# A minibinder for a Comamonadaceae antitoxin

The target was an antitoxin from Comamonadaceae.

Target sequence: MSLAQQIKPISYLKSHAADIIKNFATNPDPLIITQNGEAKMVVLDIQAYEQQQETMALLKLIAMGNKELAQGQFQEADDFFSEMAREE

Starting binder: SNVDPGIAFANLLIFQAIVAKIVELFKNREGITQEELIELTKKNVKNAKLFIKWMKTLKEEAKDDSEMRLIYKVAIKELEKLEKILEEILEALQ

Computed backbone of the complex, before any changes:
């Protein structure tokens, strides 16, 4: 990833919005927008954003599941599936 | 049903381990007959389908909680991958 290609001033966003969208098709890396030399915005391809959200959801799923396993709060697999079958 | 989401996800993690064990048994048939492996695999294809159906119900019950709906969506995707693995093993055994 080239930092020069991924960090642009806000004027670039204003004048090159269509090019930014087009470029995501071949390079979905986040674009960092600066104002007065400070990073202020992140522009991200929508599919890359959705993938990030799903990855975070997977990590939350694992964390929640492991918390219950560590507390010994689980039931035998056969009992669990029998219970699910009755709830139909 | 008022299942604690953490318990549902804990059982998903346990189910992942069960599927991993079936994969190992498929590759190395020590300690199991082919008929026993077929029955174990068939049982867990049914379990995966039940788990998917149940997880979809949990997702629908969480329609006002976008964060949980996304977590349930990911859980369903993981379960569908596990079901596919089991179905492929079963096809290869039969």
């Amino acid at each position: 990833m080239s930092l020069a290609q991924q960090i642009k001033p806000i004027s670039y966003l204003k004048s090159h919005a269509a090019d930014i969208i087009k470029n995501f098709a071949t390079n979905p890396d986040p674009l960092i927008i600066t104002q007065n030399g400070e990073a202020k915005m992140v522009v991200l391809d929508i599919q890359a954003y959705e993938q990030q959200q799903e990855t975070m959801a997977l990590l939350k799923l694992i964390a929640m599941g492991n918390k219950e396993l560590a507390q010994g709060q689980f039931q035998e697999a056969d009992d669990f599936f029998s219970e699910m079958a009755r709830e139909e | 049903s008022n299942v604690d989401p953490g318990i549902a996800f804990a059982n998903l993690l346990i189910f992942q381990a069960i599927v991993a064990k079936i994969v190992e048994l498929f590759k190395n048939r020590e300690g199991i007959t082919q008929e026993e492996l077929i029955e174990l695999t068939k049982k867990n294809v049914k379990n995966a389908k039940l788990f998917i159906k149940w997880m979809k119900t949990l997702k629908e019950e969480a329609k006002d909680d976008s964060e949980m709906r996304l977590i349930y969506k990911v859980a369903i995707k993981e379960l569908e991958k596990l079901e596919k693995i089991l179905e492929e093993i079963l096809e290869a055994l039969q």

Every structure and outcome here came from computation, with no laboratory measurement behind it.

## The binder's loops and their neighboring helices

With E30V+I76V made in the starting design, binding was predicted to be comparable. The binder's E30, in a loop, and I76, in helix 3, had no steady contact with the target, and neither did the valines. The start remained the running best.

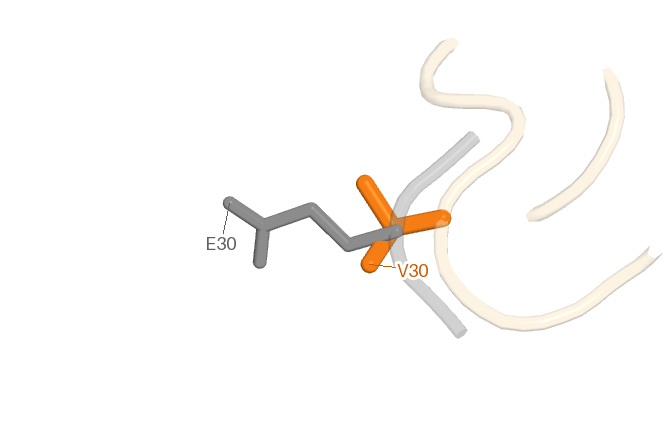
E30V, with no target residue near enough to draw; close-ups show old side chains in gray, new ones in orange and target residues in blue. The close-ups each come from a single predicted structure, whose polar contacts are dashed; only those that persist from model to model count as bonds in the text.

Modeling suggested that, upon I7L+A10M, the binder lost much of its affinity. In helix 1, I7 had rested on the target's E68, and A10 on its G65 and L69. The variant could not be placed with confidence and was dropped. Perhaps methionine was too long for alanine's space, though the leucine may also have mattered.

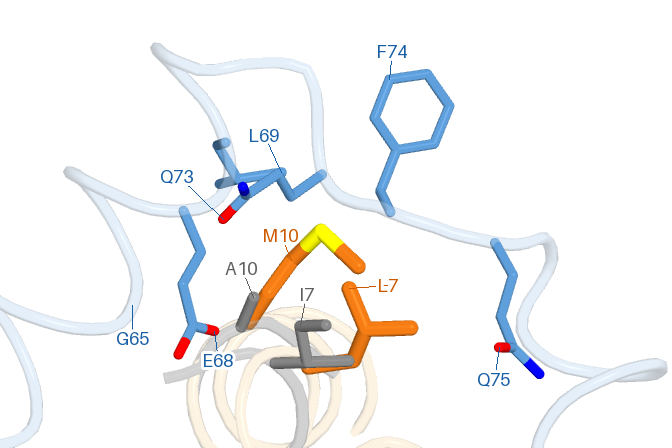
I7L+A10M beside the target's G65, E68 and L69.

D4N+L70V was likely an improvement. The binder's loop residue D4 had sat near the target's E68, and neutral asparagine presumably relieved that repulsion, without making a steady contact itself. In helix 3, L70 had lain against the target's Q53 and A57, whereas valine only grazed A57. Meanwhile, the binder's V3 settled onto the target's F80 and E83, and the N2 backbone hydrogen-bonded to its E87. Neither change was isolated, and both entered the running best.

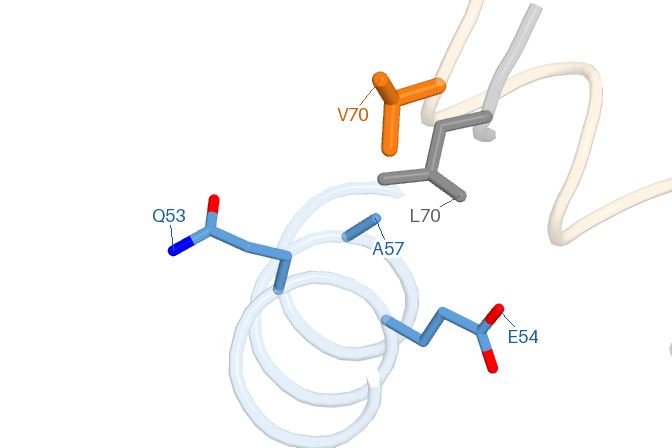
L70V beside the target's Q53, E54 and A57.

## Along the target's helix from Q53 to L69

The predicted effect of F9I+M68I was much weaker binding. The binder's F9 had covered the target's L61, M64 and E68, while M68, in helix 3, also leaned on M64. No reliable pose emerged, and the variant was discarded. Shorter, branched isoleucines may have covered this largely hydrophobic patch poorly.

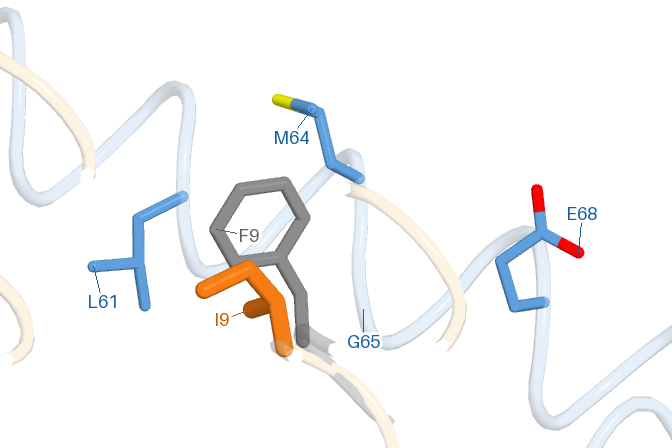
F9I beside the target's L61, M64, G65 and E68.

For A10G+F26A, the prediction was essentially unaltered binding. Glycine gave up A10's packing against the target's E68 and L69 but kept the backbone hydrogen bond to E68, which needs no side chain. Position 26 in helix 1 had no steady target contact either way. The running best stood.

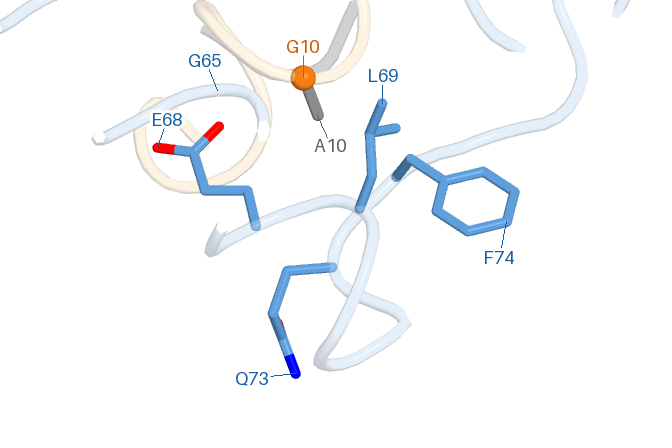
A10G beside the target's G65, E68 and L69.

With M68N+V74L, binding was expected to be far poorer. In helix 3, M68 had met the target's M64, and V74 had nestled among its E54, A57 and L58. This variant had no trustworthy pose and was set aside. Polar asparagine may have been a poor partner for methionine, or leucine too large for valine's seat.

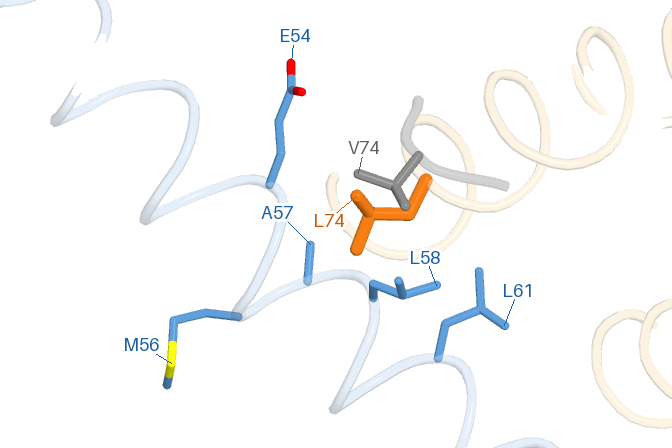
V74L, with the variant laid onto the earlier design's pose, beside the target's E54, A57 and L58.

Modeling suggested that, upon K21E+V70L, the binder gained affinity. The restored leucine again reached the target's Q53 and A57, which hinted that D4N had driven the earlier gain. Position 21 in helix 1 made no steady target contact as lysine or glutamate, so contacts could not explain any contribution from it. Both changes were carried forward.

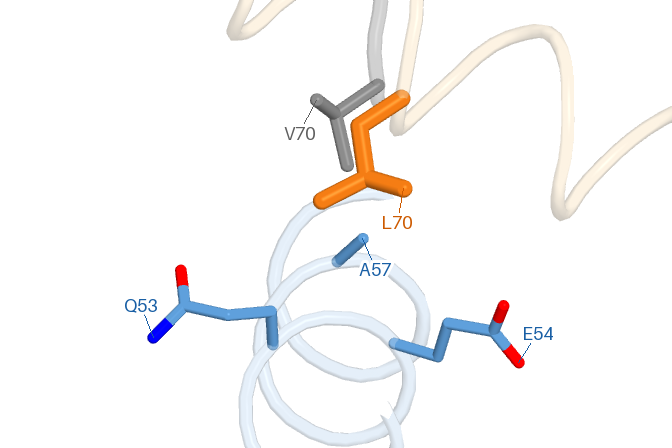
V70L beside the target's Q53, E54 and A57.

## The target's Q73–Q75 loop and the surface around A57

A10G+N11Q was likely a wash. Glycine again kept only its backbone hydrogen bond to the target's E68. The binder's N11 had hydrogen-bonded to the backbone of the target's Q75 and touched its F80. The longer glutamine preserved both interactions and added packing on F74 and Q75, yet the running best was not displaced.

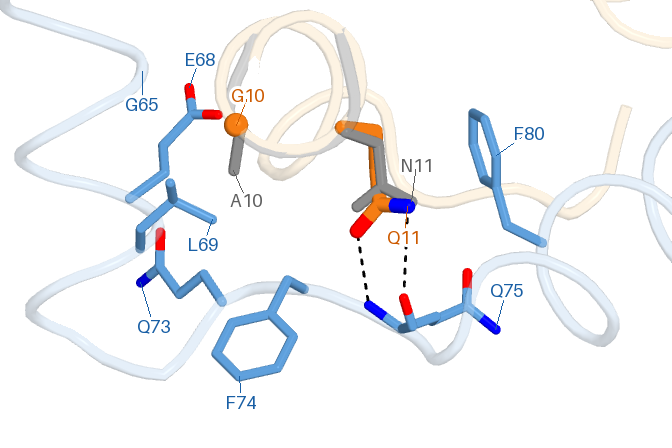
A10G+N11Q beside the target's E68, L69, F74, Q75 and F80.

The computed effect of L70I+I71M was far weaker binding. In helix 3, isoleucine at 70 kept the target's A57 but lost Q53. Methionine retained I71's contacts with the target's A57, K60 and L61 and extended to M64. Farther away, the binder's V3 left the target's F80 and E83, suggesting that the reshaped side chains had shifted the binder's seating. Neither change was kept.

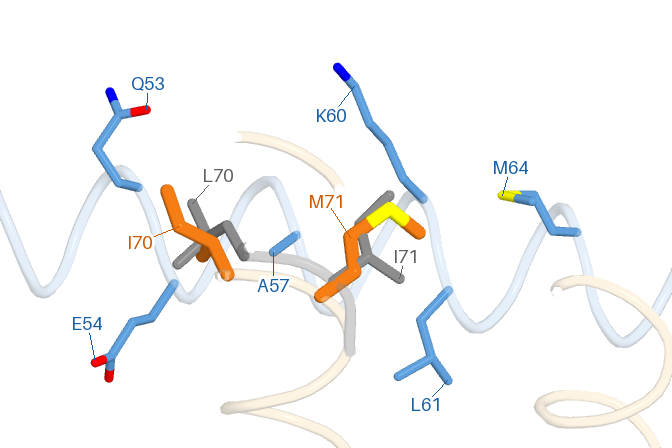
L70I+I71M beside the target's Q53, A57, K60, L61 and M64.

For N11Q+R69H, binding was predicted to stay about level. Glutamine again held the hydrogen bond to the target's Q75 backbone and spread over F74, Q75 and F80, so either amide seemed to serve. The binder's position 69, in helix 3, had no steady target contact before or after. The running best remained.

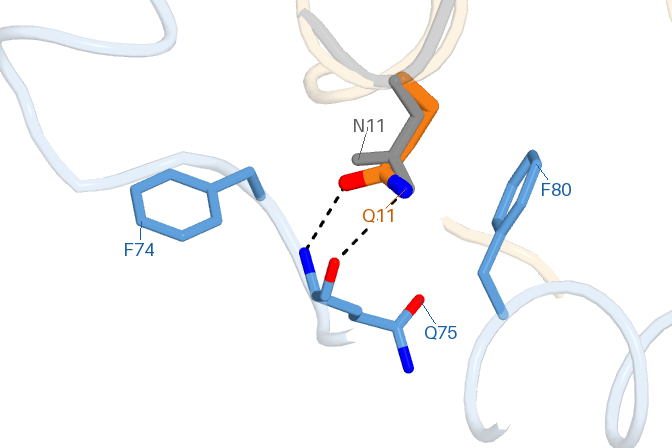
N11Q beside the target's F74, Q75 and F80.

With W54I+V74Y, binding was predicted to be much poorer. W54, in helix 2, had spanned the target's F80 and M84, but isoleucine reached only M84. Tyrosine at 74 lost the target's L58 and touched Q53 instead, while the binder's V3 again came off F80 and E83. Either the missing aromatic ring at 54 or the extra bulk at 74 could have been responsible, and both changes were dropped.

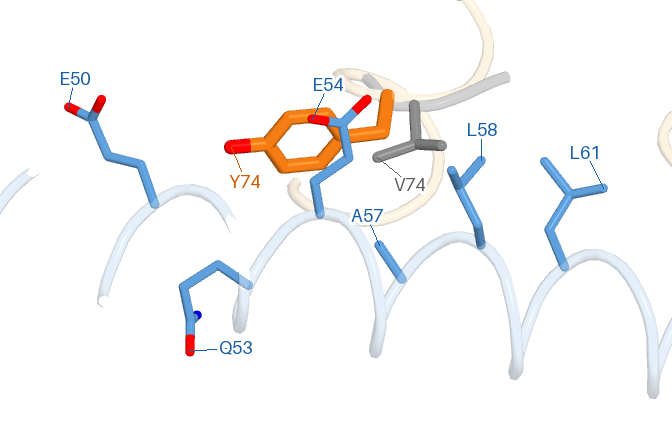
V74Y beside the target's Q53, E54, A57 and L58.

Modeling suggested that, upon A10G+A75G, the binder retained its affinity. G10 still hydrogen-bonded to the target's E68 through its backbone, and position 75 in helix 3 only brushed the target's L61, as alanine or glycine. These methyl groups seemed dispensable, but the running best kept them.

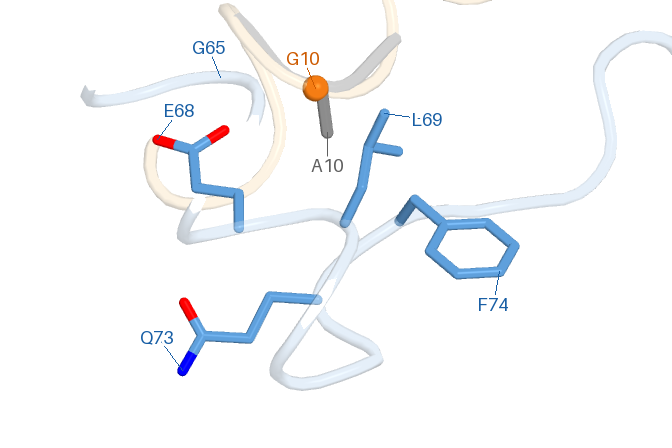
A10G beside the target's G65, E68 and L69.

N11P+E67D was likely a major setback. Proline still touched the target's F80 but lost the hydrogen bond to Q75, and the nearby binder residue I7 slipped off Q75 and F80. Having no backbone NH, proline may also have distorted helix 1. In helix 3, the shorter aspartate lost E67's salt bridge to the target's K60. The variant was abandoned.

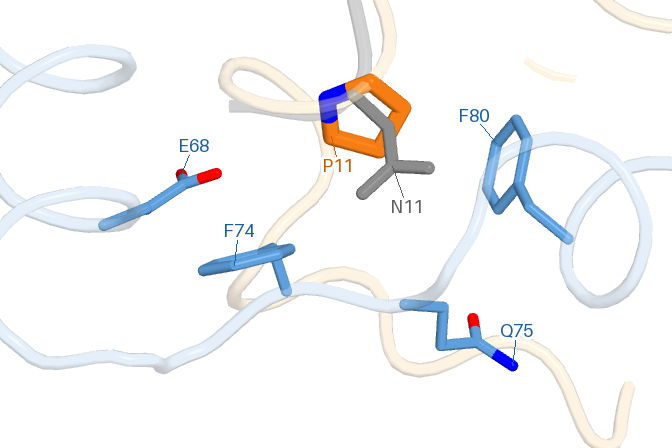
N11P beside the target's F74, Q75 and F80.

## Helix 2 and the target's F80–E88 stretch

The expected effect of L12Y+L50M was binding neither stronger nor weaker. In helix 1, tyrosine rested on the target's L61 as leucine had. In helix 2, methionine kept L50's contacts with the target's M84 and A85 and added F81. Both sites apparently accepted other largely nonpolar side chains, and the running best was unchanged.

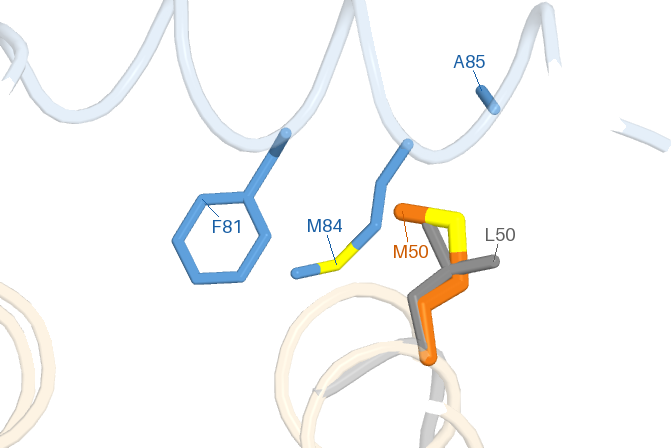
L50M beside the target's F81, M84 and A85.

For G6D+W54F, the prediction was much the same binding. Position 6 in helix 1 only skimmed the target's E68 and Q73, before and after. Phenylalanine, unlike the earlier isoleucine, kept tryptophan's contacts with both F80 and M84 of the target, suggesting that a smaller aromatic ring sufficed. Neither change was adopted.

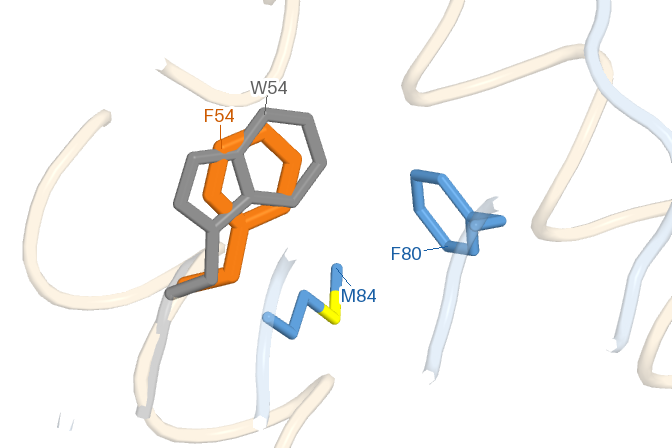
W54F beside the target's F80 and M84.

With L50S+E67D, binding was expected to be comparable. Serine stayed against the target's M84, lost A85 and formed a hydrogen bond to E88. Aspartate again lost the salt bridge to the target's K60. Unless serine compensated, that bridge mattered little, which pointed to proline as the main cost in N11P+E67D. The running best stayed in place.

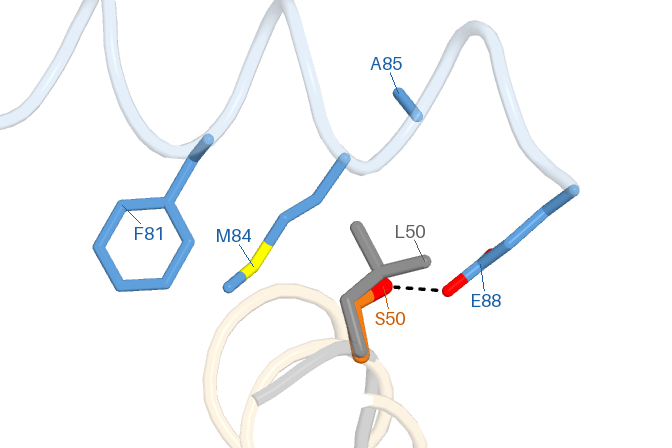
L50S beside the target's M84, A85 and E88.

## What this target wants from a binder

The best design overall was the start plus D4N+K21E, with leucine back at 70. It was predicted to bind far better than the start, with a confidently modeled interface.

Final binder: SNVNPGIAFANLLIFQAIVAEIVELFKNREGITQEELIELTKKNVKNAKLFIKWMKTLKEEAKDDSEMRLIYKVAIKELEKLEKILEEILEALQ

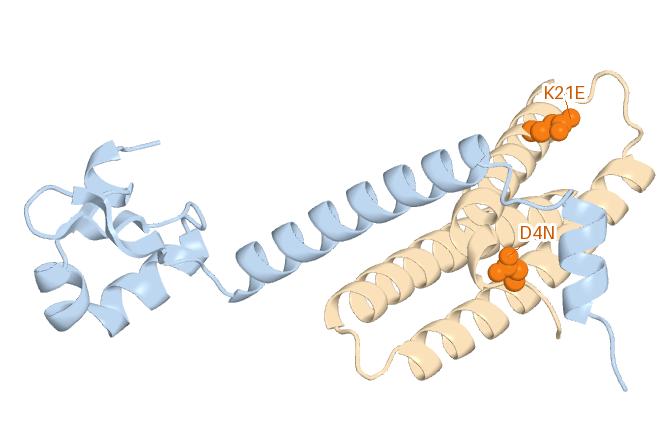
The final complex, with the target in pale blue, the binder in pale orange and side chains that differ from the start as orange spheres.

The predictions favored hydrophobic coverage of two target surfaces. On the first, the binder's F9 and M68 covered the target's L61–M64 patch, while L70, I71 and V74 surrounded its A57. Shape appeared to matter here: every variant altering position 9, 68, 71 or 74 fared far worse, although each carried more than one change. On the second, the binder's V3, F15, F51 and W54 covered the target's F80, F81 and M84, with an aromatic ring apparently preferred at 54.

Between these surfaces, the models favored alanine or glycine at binder position 10 and an amide at 11 to hydrogen-bond with the target's backbone. A neutral residue at 4 seemed to suit the target's acidic E68. The binder's K43 paired with the target's D78, and K73 and K77 with its E54, though these lysines went untested. Binder positions 12 and 50 looked permissive. As far as paired changes could show, the things to avoid were negative charge at 4, bulk at 10 or 74, proline at 11, and shorter side chains at 9 or 68.